User: The target is a DUF6869 domain-containing protein from Pseudomonadota: MESLSPSEIAEKWIQAWSGTEPPAVGAGVGASRLDWELPRENQELCLESIINVLARIDGSSLNRLLSVLAAGSLEDLLAVNGYVVVEQVEVLARRSLELRLLLNGVWDRTIKPDVLSKLAKYRNQRW
The starting design is a 64-residue minibinder: SLFEEGLEVMRQVPKEERKEKLMEIAKTLRAYAVAQGDEEAAEKFQDLLENGIDKFLAKEEAAQ

This is the structural model for those sequences.
Amino acid sequence: MESLSPSEIAEKWIQAWSGTEPPAVGAGVGASRLDWELPRENQELCLESIINVLARIDGSSLNRLLSVLAAGSLEDLLAVNGYVVVEQVEVLARRSLELRLLLNGVWDRTIKPDVLSKLAKYRNQRW
Amino acid sequence: SLFEEGLEVMRQVPKEERKEKLMEIAKTLRAYAVAQGDEEAAEKFQDLLENGIDKFLAKEEAAQ
């Protein structure tokens, strides 16, 4: 099993979602490990890969890739492993407007109230 | 509708596939619906993920 770096994971994810159609249209699903595996099985790599996506795209205003990243990978990370990662996410959000923008696109429905409470001050402009 | 189109994609997954695969597909379709600005479809896929995959599987099994 080959180990991909966060940068390589981010690049593959961006390539998969940059087309006009979703990876799942037709036959294929799970175009990148970031979409399903990493939020559930490797929280640190997941978060690092999300940060690498933000470093590679225009994260200063809403766009299609930010919407997918928020609703997909980040939401799942917080839903499945929120207690494990929430403090690291807080630290990063203090200094990243891009991560704050992303956090505002995450839906509350599947995330534990305690996790939501710790992130609340970064999520005042939910989209 | 995008939701109905997504359900058709899910119906084409081989029956021997595990529930987890259908959940992965539904999650991807929700992310796509969000990207398209289709809040209604996004909400319906989220409802499916939370409450409906077991019902979807049972319905497809009964249709055989």
Where does it sit?

Model: All structures and outcomes here come from a prediction model, not from measurement, and real binding may differ. The binder's second helix lies across the target's W17, W36 and A71, with binder K27 and R30 reaching an acidic patch formed by target E75 and D76. On the third helix, binder D47 and E50 form salt bridges with the target's R109.

User: What comes of T to Q at position 28 with L to Y at position 29?

Model: The modelled interface improves, and this variant becomes the current lead. On the second helix, T28 touched only the target's W17. The longer Q28 also reaches target P23 and V25, hydrogen bonding to the P23 backbone. Y29 meets target P22, where L29 had no stable contact. Either swap could be responsible.

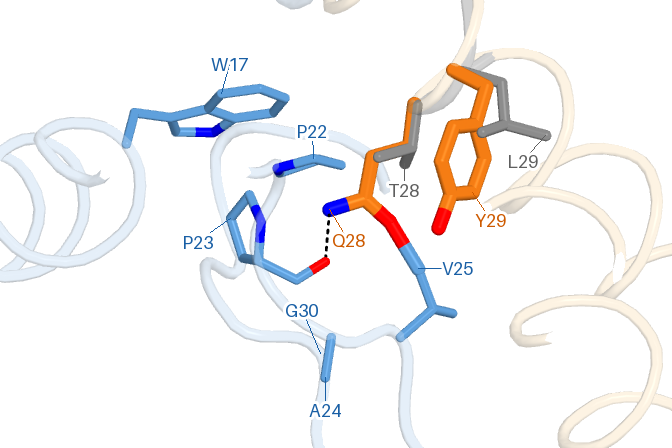
T to Q at position 28 and L to Y at position 29 near target W17, P22, P23 and V25, with old side chains gray, new ones orange and target residues blue. In every panel, a dashed line is a polar contact in that particular model; only those that persist from model to model count as bonds in the text.

User: And M to V at position 23 with E to Y at position 24?

Model: This is expected to be a weaker binder than the current lead. Both positions still touch the target's W36, and Y24 trades target V25 for V29. Elsewhere, binder K27 loses its hydrogen bond to the target's A71 backbone, so the helix may sit less well.

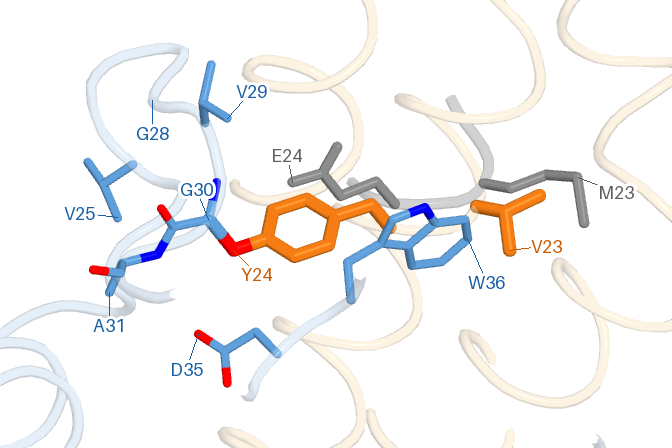
M to V at position 23 and E to Y at position 24, near target V25, V29 and W36.

User: What about E to M at position 20 and E to A at position 50?

Model: The modelled interface deteriorates. Binder E20 hydrogen bonded to the target's W36, which methionine only grazes, and alanine gives up the salt bridge from E50 to target R109. Each swap removes a polar interaction, so both may contribute.

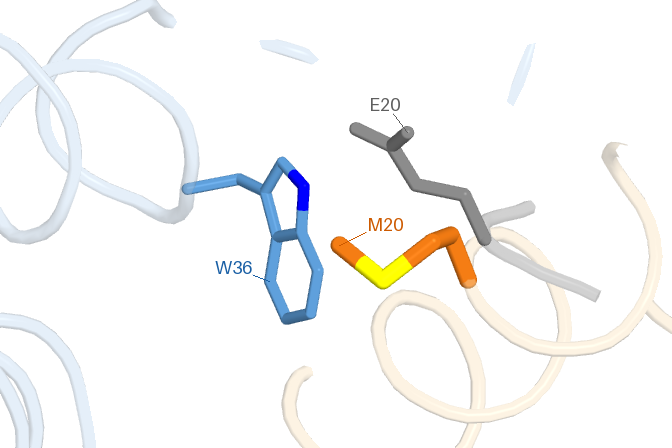
E to M at position 20, beside target W36.

User: Q to F at position 28, together with R to F at position 30?

Model: Weaker binding is expected. The rings rest against the target, F28 on W17, V25 and D35, and F30 on A71 and W107. But phenylalanine cannot supply the old hydrogen bonds to the target backbone or the salt bridge to its E75, and nonpolar contact apparently does not compensate.

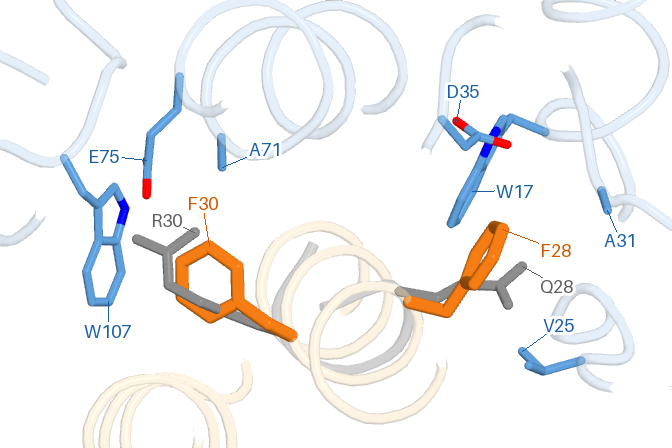
Q to F at position 28 and R to F at position 30, near target W17, V25, E75 and W107.

User: How does Y to L at position 29 fare with K to L at position 55?

Model: It is expected to be a stronger binder, and both swaps carry forward. The restored L29 touches the target's V25, where tyrosine touched P22, and binder Q28 gains a hydrogen bond to the target's G26 backbone. Position 55, on the third helix, has no lasting target contact before or after, so contacts cannot explain any part it plays.

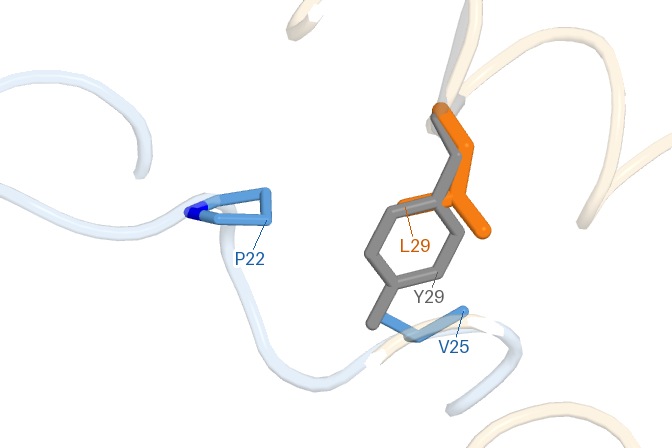
Y to L at position 29, with target P22 and V25.

User: What does E to K at position 50 do?

Model: The modelled interface deteriorates sharply. Binder E50 lay against the target's R109 and T110, pairing with the arginine's charge. With lysine, the binder cannot be placed reliably, so its new contacts are unknown. Repulsion between positive charges is a plausible cause.

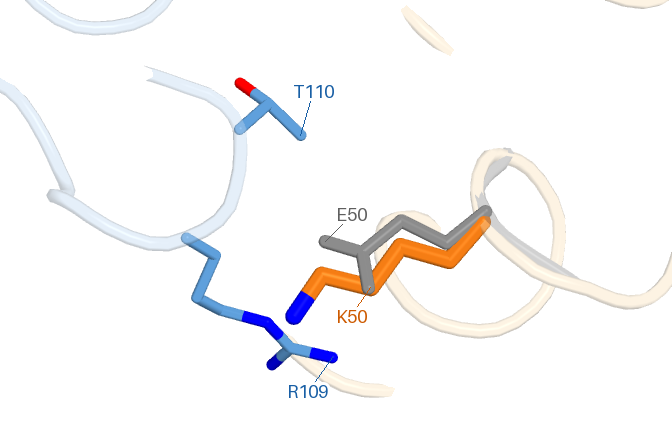
E to K at position 50, laid onto the earlier design's pose beside target R109 and T110.

User: And E to F at position 50?

Model: A much weaker binder is expected. Phenylalanine still touches the target's R109 and T110, but the salt bridge disappears, as do hydrogen bonds from binder E20 and K27. Since a neutral residue also does poorly, the negative charge itself seems to matter.

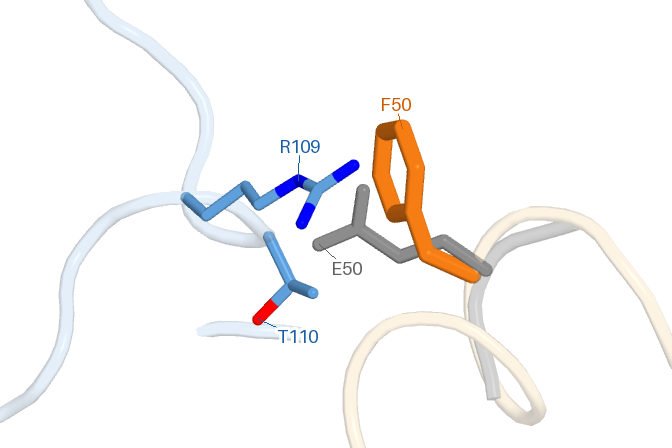
E to F at position 50, beside target R109 and T110.

User: What happens with L to A at position 2 and E to K at position 24?

Model: The modelled interface deteriorates. On the first helix, L2 covered the target's P22 and V25, whereas the small alanine just brushes V25. K24 keeps target W36 and adds V29, but binder K21, Q28 and L29 lose contacts with target V25 or G26. A looser hold on that loop may be the cost, from either swap.

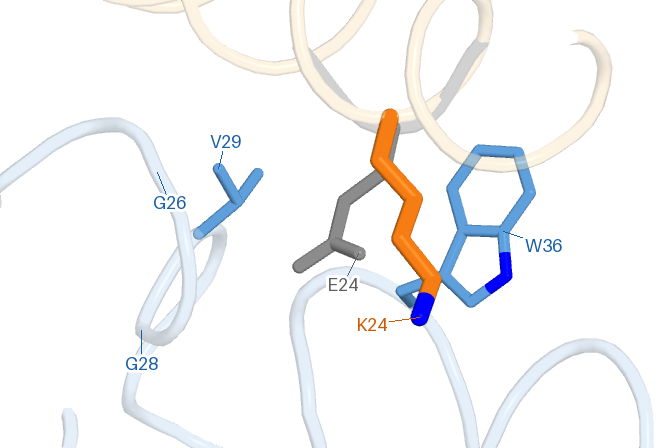
E to K at position 24, near target G26, V29 and W36.

User: R to Q at position 30 plus D to L at position 47?

Model: This variant is expected to be a far weaker binder. Binder R30 paired with target E75, and binder D47 with target R109, and neither replacement is charged. No trustworthy pose emerges, so blaming those lost salt bridges is an inference from the old contacts.

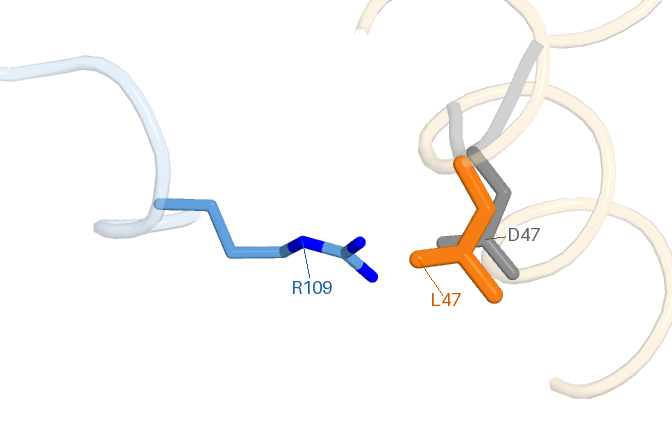
D to L at position 47, laid onto the earlier design's pose beside target R109.

User: How about M to E at position 23 with Q to T at position 28?

Model: Here the modelled interface deteriorates. E23 still touches the target's W36, though a charged group may suit that ring less than methionine. The short T28 keeps target W17 but loses V25 and glutamine's hydrogen bonds to the P23 and G26 backbone. That suggests glutamine's reach is useful, without isolating it.

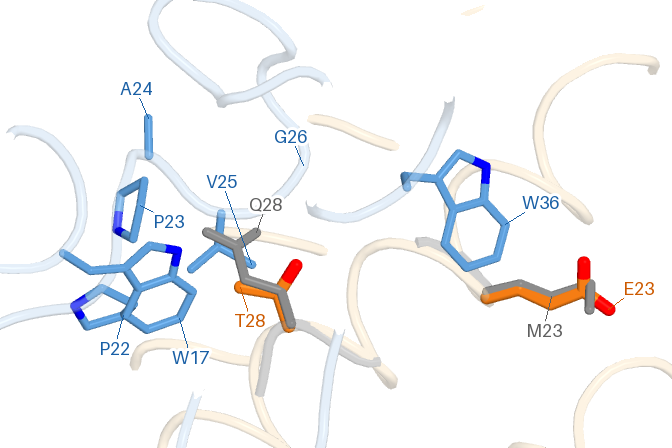
M to E at position 23 and Q to T at position 28, near target W17, P23, G26 and W36.

User: What does A to M at position 31 do?

Model: The modelled interface improves, making this the current lead. On the second helix, alanine only skimmed the target's V68, A71 and G72. Methionine settles against target W17, D35, V68 and G72, probably filling spare room with its flexible, nonpolar chain. This lone swap earns the credit, even though binder Q28 loses target W17 and its bond to P23, and binder R30 its bond to the target's A71 backbone.

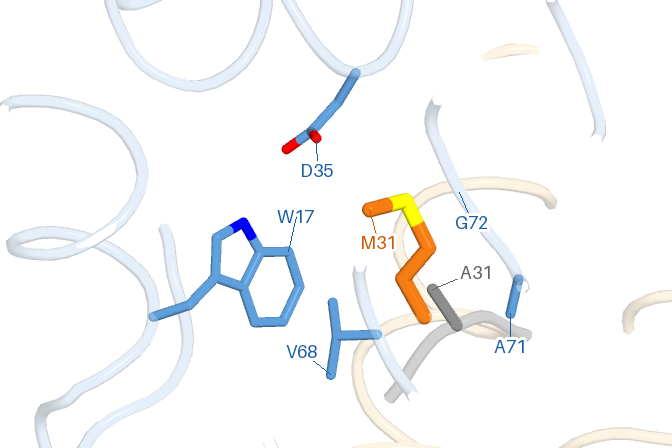
A to M at position 31, among target W17, D35, V68, A71 and G72.

User: And E to W at position 50?

Model: It is expected to be a weaker binder than the current lead. Tryptophan lies against the target's R109 and T110 but offers no salt bridge, and binder E43 and Q46 also let go of R109. A large ring seems a poor substitute for charge here.

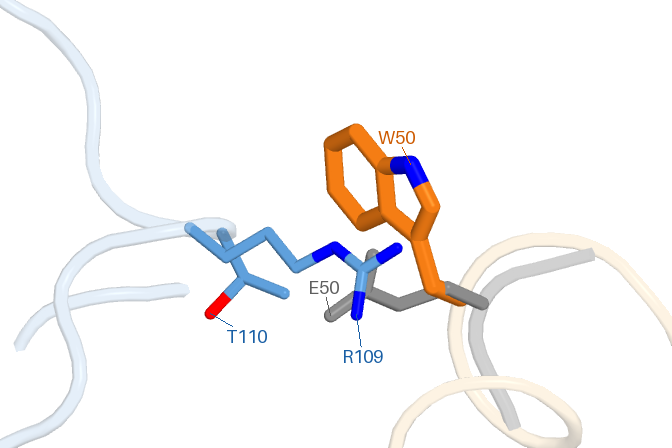
E to W at position 50, beside target R109 and T110.

User: What about R to Q at position 30 with E to R at position 50?

Model: The modelled interface deteriorates greatly. Q30 hardly reaches the target's A71 and E75, while R50 puts a positive charge close to target R109. Both positions lose their salt bridges, and binder L2 and V9 come off the target's P22 to G26 loop. Disrupted charge pairing is the likely cause.

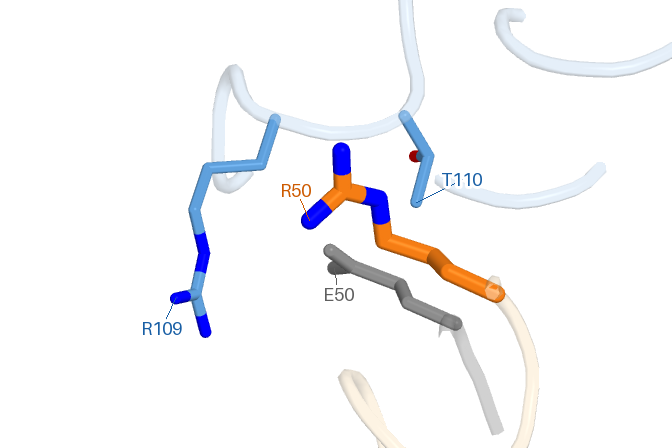
E to R at position 50, beside target R109 and T110.

User: L to K at position 2?

Model: The modelled interface is essentially unchanged, and the current lead keeps leucine. Lysine loses the target's P22 but holds V25, perhaps through the nonpolar part of its chain. Binder Q28 and Y32 gain hydrogen bonds to that loop's backbone while binder K21 loses its own, which may even things out.

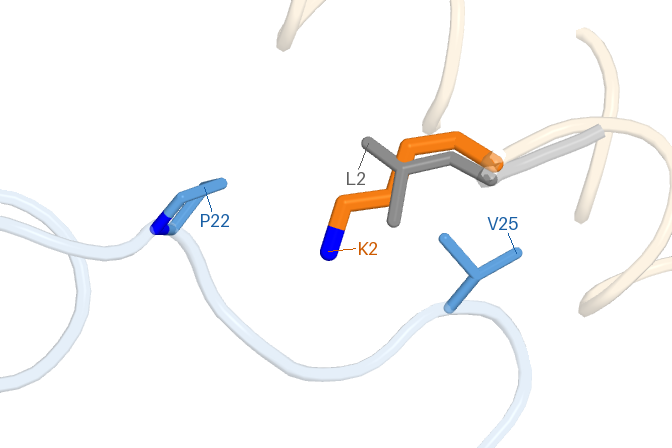
L to K at position 2, with target P22 and V25.

User: And L to Y at position 2?

Model: Much weaker binding is expected. Tyrosine finds no steady partner where leucine met the target's P22 and V25, and binder V9, E20 and K21 lose contacts too. The bulky ring may fit poorly and shift the binder, though the contacts do not fully explain so large a drop.

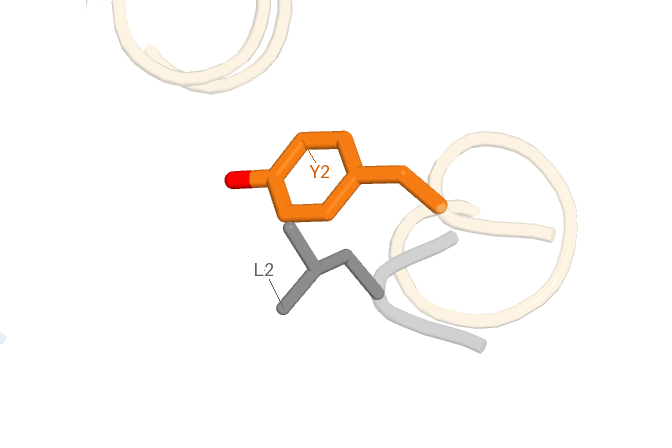
L to Y at position 2, with the old binder laid onto the new pose and no target residue close enough to draw.

User: How does R to F at position 30 fare with Q to D at position 46?

Model: The modelled interface deteriorates. F30 keeps the target's A71 and W107 but loses the salt bridge to E75. On the third helix, D46 touches target W107 and R109 as glutamine did and adds a salt bridge to R109, yet it also sits near E75. That target acid loses a partner and gains a like-charged neighbour, which probably outweighs the new pairing.

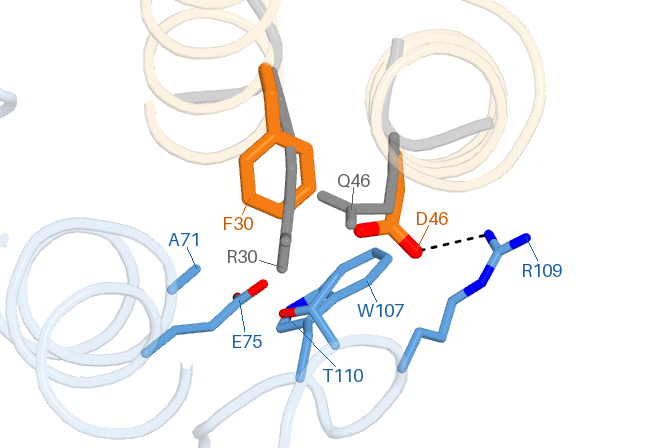
R to F at position 30 and Q to D at position 46, near target E75, W107 and R109.

User: What comes of K to Y at position 27?

Model: It is expected to be a far weaker binder. Binder K27 formed salt bridges with the target's E75 and D76 and hydrogen bonded to its A71 backbone. Tyrosine touches target D35 and W36 and hydrogen bonds to D76, but it is neutral, and this acidic patch appears to need a positive charge.

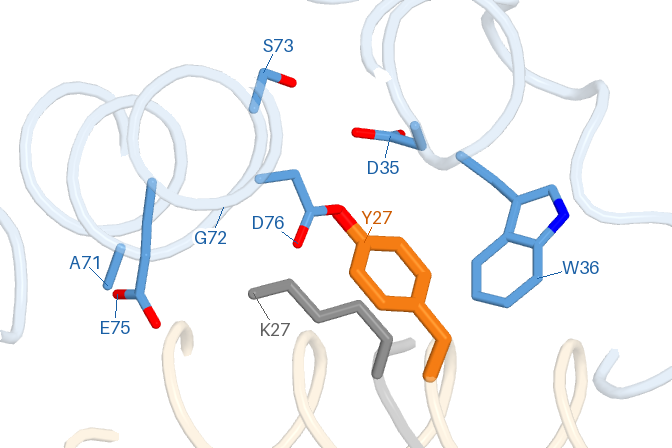
K to Y at position 27, near target D35, W36, E75 and D76.

User: Which design is best overall?

Model: The best carries T to Q at position 28, A to M at position 31 and K to L at position 55: SLFEEGLEVMRQVPKEERKEKLMEIAKQLRMYAVAQGDEEAAEKFQDLLENGIDLFLAKEEAAQ
Its modelled interface is confidently predicted and greatly improved over the start.

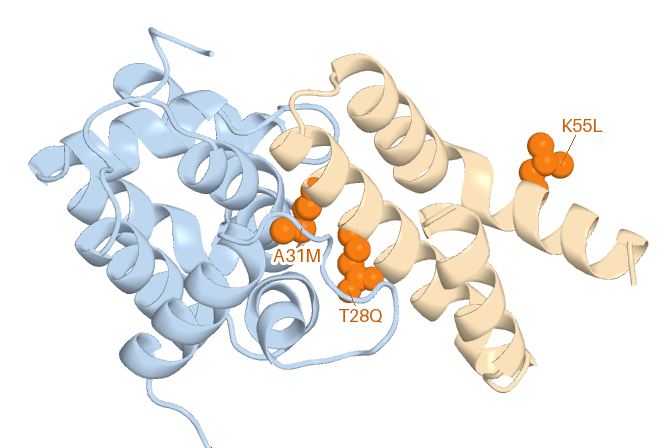
The whole final complex, with the target pale blue, the binder pale orange and side chains that differ from the start as orange spheres.

User: What does this target want from a binder?

Model: The predictions favor matched charges around a well-filled centre. Binder K27 and R30 supply positive charge to the target's E75 and D76 patch, while binder E43, D47 and E50 surround target R109. Single swaps support K27 and E50 directly, whereas R30 and D47 change only in pairs.

At the centre, they favor a long, nonpolar methionine over alanine at binder position 31. Along the target's P22 to G26 loop, they lean toward glutamine at binder position 28 for backbone hydrogen bonding, and leucine at positions 29 and 2, with lysine tolerated at 2. Binder E20, M23 and E24 cover the target's W36.

The predictions argue against removing the acid at position 50, especially for a positive residue, and against tyrosine at position 2. They also disfavor trading the polar side chains at positions 27, 28, 30 and 50 for aromatic rings, which keep touching the target but give up salt bridges or backbone hydrogen bonds.